Side-chain recognition between a minibinder and YlqD

A phenylalanine stands among serines and glutamines on a helix of YlqD, a protein from Bacillaceae. The site around it includes methionines and leucines, and extends to a strand where a glycine precedes a tyrosine.

Target sequence: MQIIKKVAVKHVLTERMREKMMSDLKKDQERLEKEIEQLRFQMQKQLKSVETIRRSGEIRERFHKEIDKRKDKIHSSDFQRSQLEQLPLHSEISSGYVDAMEEIEEGAEWPSPEQEIVVRDGEIIKIRQNRTDNDDGMV

Starting minibinder, 90 residues: MIKRTFELEVNGEKPTVFAELHVEDGVPTVDVIVETRDPSDGELETFSNTVDGKPLESDDPDETLDEALERLARQAAEFYQFLRRFINNN

The predicted pose of the binder on its target:
Amino acid sequence: MQIIKKVAVKHVLTERMREKMMSDLKKDQERLEKEIEQLRFQMQKQLKSVETIRRSGEIRERFHKEIDKRKDKIHSSDFQRSQLEQLPLHSEISSGYVDAMEEIEEGAEWPSPEQEIVVRDGEIIKIRQNRTDNDDGMV
Amino acid sequence: MIKRTFELEVNGEKPTVFAELHVEDGVPTVDVIVETRDPSDGELETFSNTVDGKPLESDDPDETLDEALERLARQAAEFYQFLRRFINNN
């Protein structure tokens, strides 16, 4: 009889992975900075066509909210880059589960031993089974 | 040694963060454990890290240690969410 079980997936934080994350964060920050510049330009353009203080204030408030959203994202990105620099290389990061088929029969251990897949740079480098034995370290 | 537990809401998730402040040779460090359920599959996930206590410094003179630890806990949860998104999209 076959059952479906969850198998944990863990990814190794490699230098290559960290460098790509850093690059992606930098590119995203640069994009956000350009969006802020575009928002400021668009705001000034709309303000030129307005004759009342009330409508001017409404336009400024709307654009400042959008600008502040981008500034908050840049601040978060700066923090994430700092944390990524401190995270130890070769740490294993949990990234979810996959479904696996397991054959079971009468007499089998229950629950089934837990399994993990460890991925490094797109390659499965290890498949582990974690058993709940009363292990005293003797083999 | 100071231990705190924070039940947060971060980007649509409700992580629980365990923070433990240590001071060794006058240098503060914080051990964090982030527990959250991934909204896509409902599975409990954990992430642990030791961070420099320097982020506990604040420009706000009225910020308490508990408030600073909560700020760090929220940042740790956001960082784990970033790591998970990167892995899942790459």

In the starting model, the binder's first helix lay across the site, while its fourth strand ran near target Y97. All structures and effects on binding described here were computed predictions, and none was measured. Each mutant was compared with the template, the best design up to that point.

Mutant 1. The change N90→Q lengthened the binder's last residue, which had grazed target K20. It was predicted to be neutral and was not kept. The glutamine brushed target M17 instead, apparently exchanging one marginal contact for another.

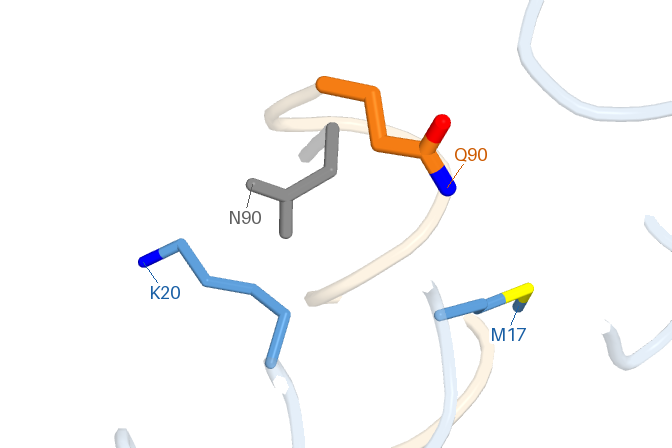
N90→Q, with the old side chain in gray, the new one in orange, and target M17 and K20 in blue. In every panel, a dashed line is a polar contact in that particular model; only those that persist from model to model count as bonds in the text.

Mutant 2. On the binder helix, F79→H replaced a ring that had rested against target Q80, Q83, L84 and L87. The mutant was predicted to bind far worse and was set aside. No reliable pose emerged, but a smaller, more polar ring probably made a poor partner for the leucines.

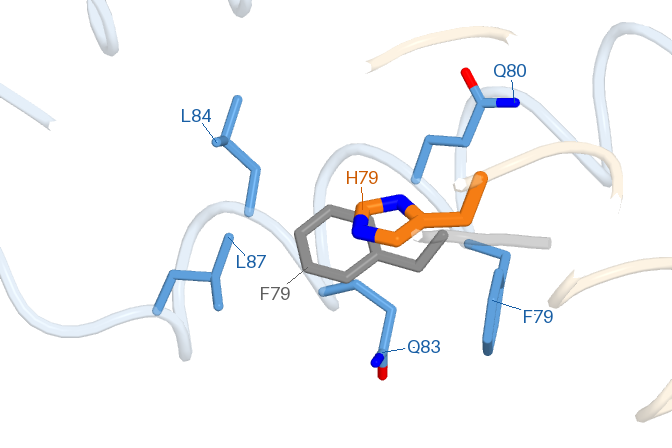
Binder F79→H with target F79, Q80, Q83, L84 and L87.

Mutant 3. Q75→P altered a residue of the binder helix that had leaned on target F79. The modelled interaction became much weaker, and the template stood. The binder could not be placed with confidence. Proline lacks the amide hydrogen needed for helical hydrogen bonding, so it may have distorted the helix.

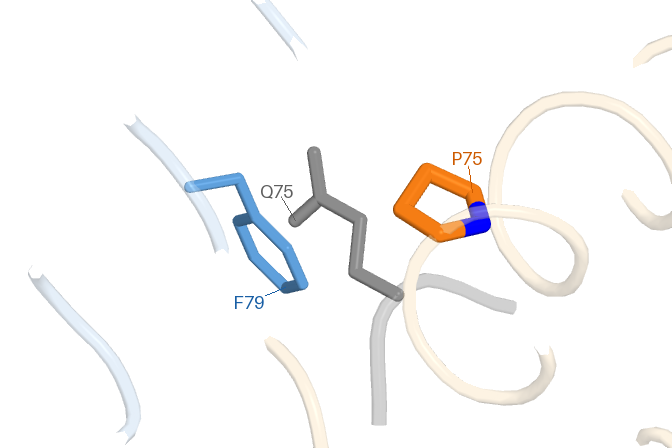
Q75→P beside target F79.

Mutant 4. Two changes were combined on the binder helix: Q75→M, next to target F79, and L83→V, where leucine had touched target M21, L87 and I93. The pair was predicted to be neutral and was not retained. Methionine preserved the contact with target F79, while the shorter valine reached M21 and I93 but not L87. Either both changes were mild or their effects cancelled.

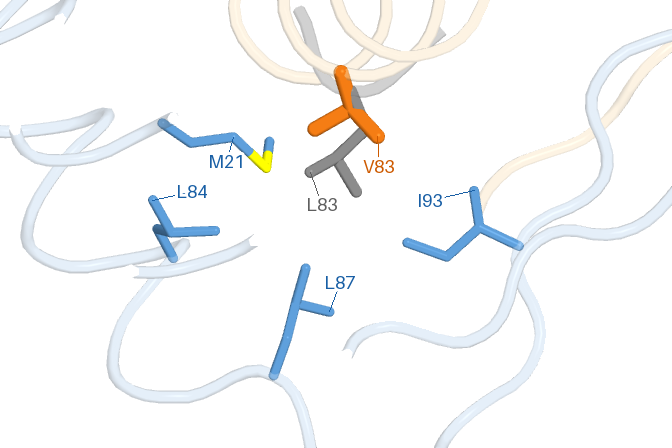
L83→V among target M21, L84, L87 and I93.

Mutant 5. A76→Y enlarged a residue of the binder helix that had made no lasting contact with the target. This mutant outperformed the template in silico and replaced it. The tyrosine lightly touched target F79 and Q83. It may have covered surface beyond the reach of alanine, although such faint contacts explained the gain only in part.

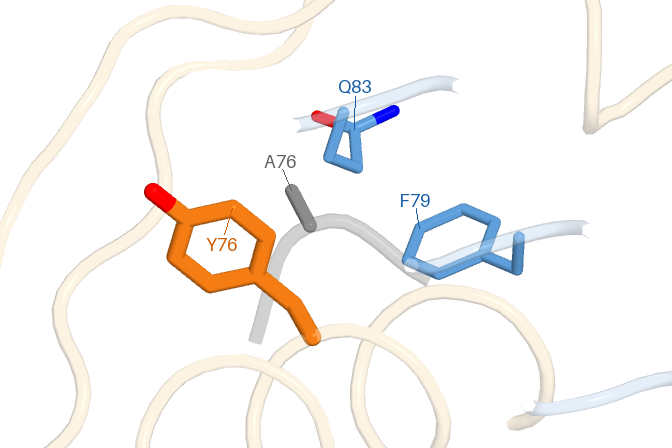
A76→Y near target F79 and Q83.

Mutant 6. In the binder's fourth strand, E45→L replaced a glutamate lying against target G96. The change was predicted to be strongly beneficial and was carried forward. Leucine covered target S94, G96 and Y97. Elsewhere, the backbone of binder L44 gained a hydrogen bond to target Y97, binder Y80 gained one to the backbone of target S94, and binder F47 met target L87. Binder E43 lost its salt bridge to target K6. Glycine leaves a strand's backbone exposed, and covering it probably cost less with a nonpolar group than with a charge, letting the chains settle together.

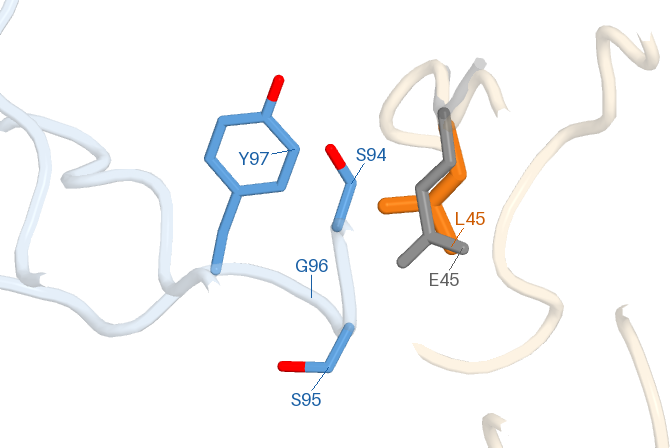
E45→L with target S94, S95, G96 and Y97, the old binder overlaid on the new pose.

Mutant 7. N88→Q extended a residue near the end of the binder helix that had just reached target S95. The modelled interaction was essentially unchanged, and asparagine stayed. Glutamine found no steady partner, which suggested that the original contact mattered little.

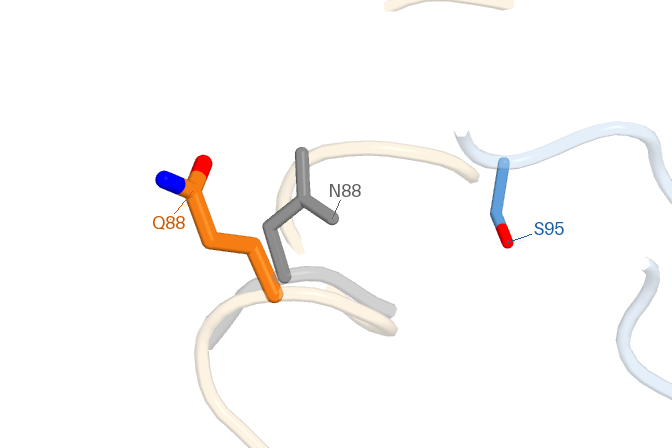
N88→Q near target S95.

Mutant 8. Binder N49, in the fourth strand, had skimmed target Q86, L87 and P88 before the change N49→V. The mutant performed on a par with the template in silico and was not adopted. Valine made no persistent contact, and a new one between binder L45 and target S95 brought no evident advantage.

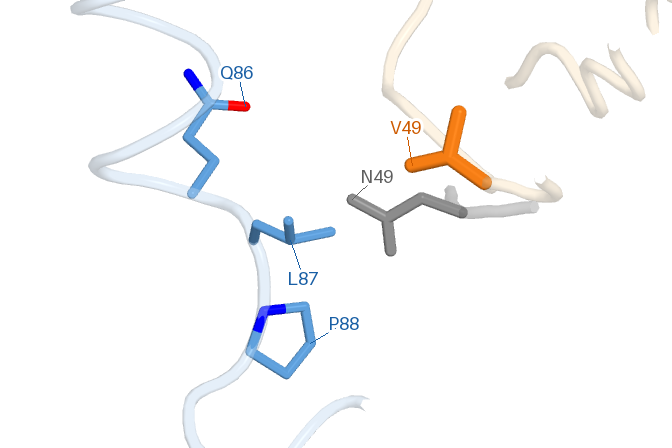
N49→V with target Q86, L87 and P88.

Mutant 9. E43→R and Q75→R placed arginines at a binder strand position touching target K6 and Y97 and a helix position touching target F79. Together they were predicted to be neutral, and neither was kept. Both preserved the earlier contacts. Binder R75 also reached target H75 and S76 and formed a salt bridge with D72, while binder D52 hydrogen-bonded to target Q86. Such polar pairings may have done little more than repay the cost of displacing water.

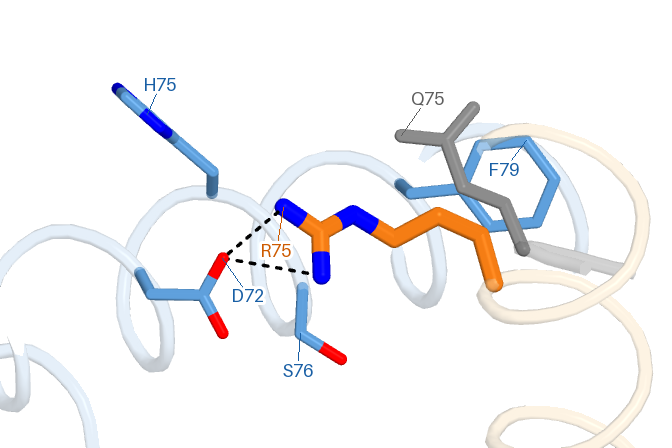
Binder Q75→R with target D72, H75, S76 and F79.

Mutant 10. E43→K and N49→A both fell in the binder's fourth strand, where glutamate had lain against target K6 and Y97 and asparagine had grazed target Q86, L87 and P88. The mutant underperformed in silico and was dropped. Lysine kept the same neighbours, and alanine had no steady contact. Repulsion from target K6 was possible, but arginine had been tolerated there in mutant 9, and neither change could be blamed alone.

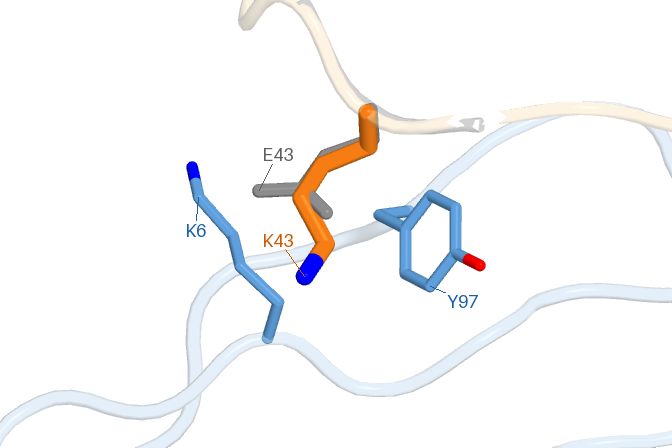
E43→K beside target K6 and Y97.

Mutant 11. On the binder helix, F82→E replaced a ring touching target M21, L25 and Q80, and I87→H replaced a side chain touching target H11, M17, I93 and S95. The combination was predicted to be neutral, leaving the template in place. Glutamate retained only target Q80, and histidine only H11. New contacts may have compensated: binder R84 met target S95, binder N88 hydrogen-bonded to that serine's backbone, and binder N90 hydrogen-bonded to target K20.

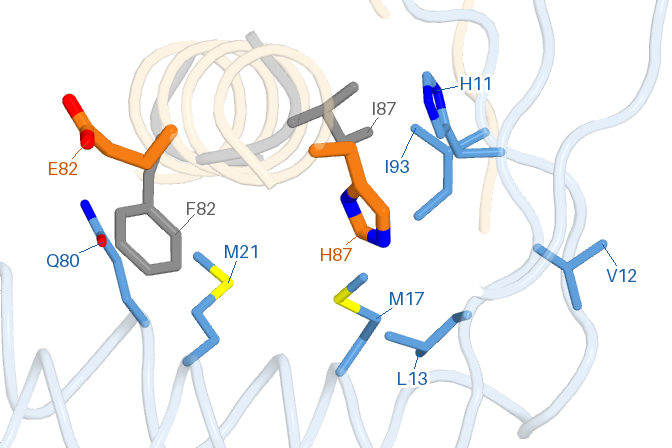
F82→E and I87→H with target residues including H11, M17, M21, Q80 and I93.

Mutant 12. T46→S removed a methyl group from a binder strand residue in glancing contact with target S94. Predicted binding stayed about level, and threonine was retained. Serine made the same faint contact, and binder L45 again reached target S95. The methyl group appeared dispensable.

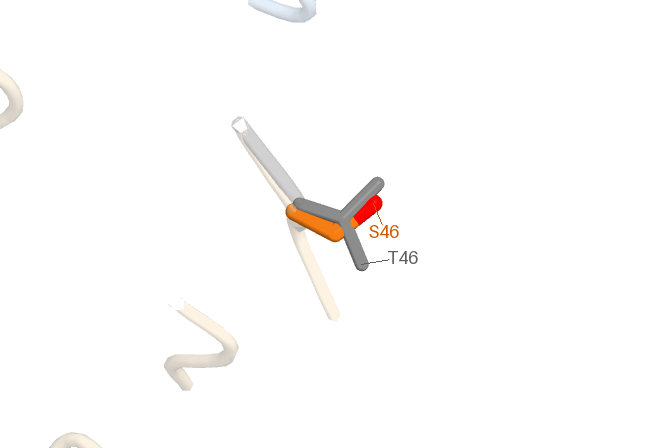
T46→S, with no target residue near enough to be drawn.

Mutant 13. F79→Q put an amide in place of the binder ring seated among target Q80, Q83, L84 and L87. The change was predicted to be severely deleterious and was rejected. Glutamine held only target L87. Although binder L83 gained contact with that leucine, binder L45, F47 and L72 parted from target S94, L87 and F79, respectively. Taken with the histidine result, this suggested that a large nonpolar ring here seated much of the interface.

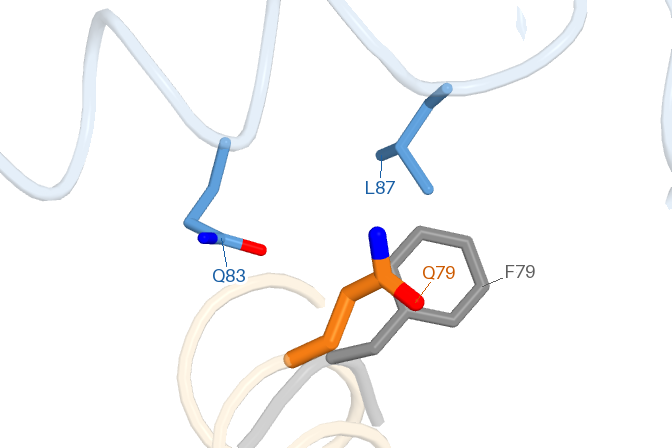
Binder F79→Q with target Q83 and L87, the old binder overlaid on the new pose.

Mutant 14. P55→Y altered a binder loop residue with no stable target contact, and F86→W enlarged a helix residue resting on target M17, K20 and M21. The mutant was predicted to bind better and became the template. Tyrosine lay against target F79 and S82 and hydrogen-bonded to S82 and Q86. Tryptophan kept the old ring's partners and added packing and a hydrogen bond to target D24. Each offered a broad ring bearing a polar group, which plausibly suited these mixed surfaces, but their contributions were not separated.

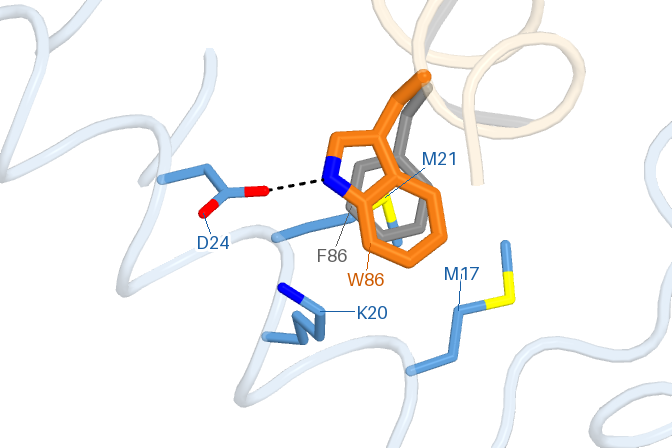
F86→W with target M17, K20, M21 and D24.

Mutant 15. E43→L removed the charge from the binder strand residue beside target K6 and Y97. The change was predicted to be neutral and was not carried forward. Leucine touched the same residues, implying that a negative charge was not required there.

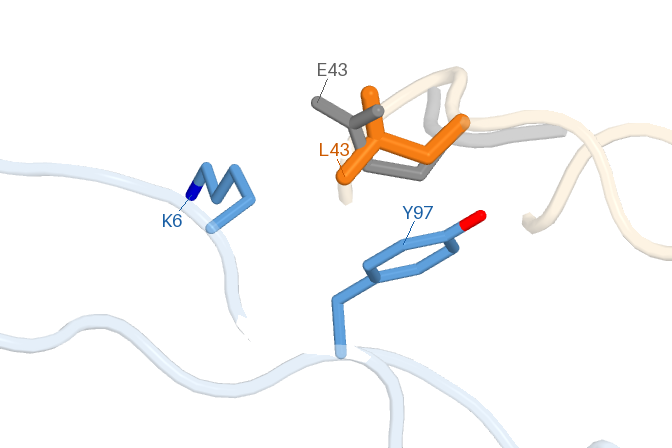
E43→L beside target K6 and Y97.

Mutant 16. D41→A trimmed a binder loop residue that had brushed target K6 and Y97. The modelled interaction was about as strong as before, and the template was kept. Alanine grazed only K6, as might be expected of a peripheral position that contributed little.

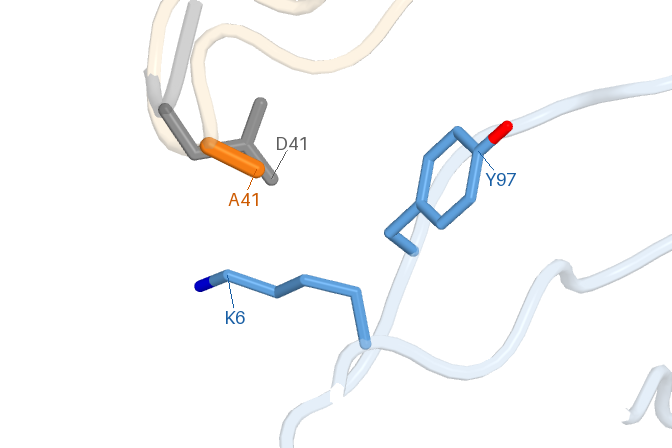
D41→A near target K6 and Y97.

The best design overall was mutant 14, which carried E45→L, P55→Y, A76→Y and F86→W. It was predicted to bind far better than the starting design, and its interface was modelled with confidence.

Final sequence: MIKRTFELEVNGEKPTVFAELHVEDGVPTVDVIVETRDPSDGELLTFSNTVDGKYLESDDPDETLDEALERLARQYAEFYQFLRRWINNN

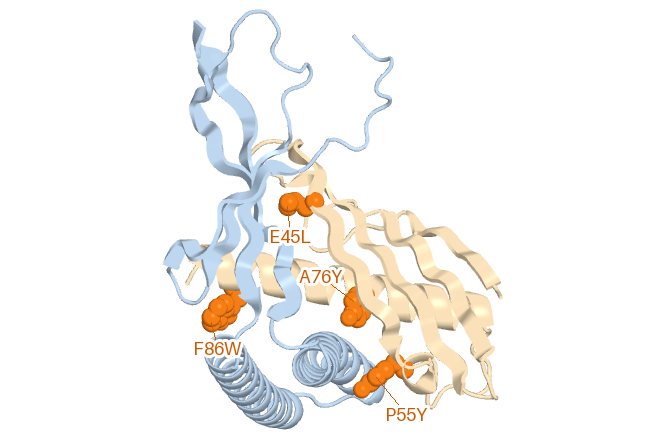
The final complex, with the target in pale blue, the binder in pale orange, and side chains that differ from the start as orange spheres.

Against YlqD, the predictions favored a binder helix anchored by phenylalanine at position 79, set among target Q80, Q83, L84 and L87. They also favored a nonpolar leucine at binder position 45, lying over target G96 and accompanied by hydrogen bonds from binder L44 and Y80 to the same target strand. Around this core they preferred aromatic side chains with polar groups. Binder Y76 lay on target F79 and, in the final model, hydrogen-bonded to target Q83, while binder Y55 and W86, supported only as a pair, reached target S82, Q86 and D24.

Binder F82, L83 and I87 covered the nonpolar patch around target M17, M21 and I93, although each was replaceable within a double mutant. Changes at the fringe and an added salt bridge brought no predicted gain. The predictions argued against a polar residue at binder position 79, a proline within the helix at 75, a glutamate at 45, and lysine at 43 combined with alanine at 49.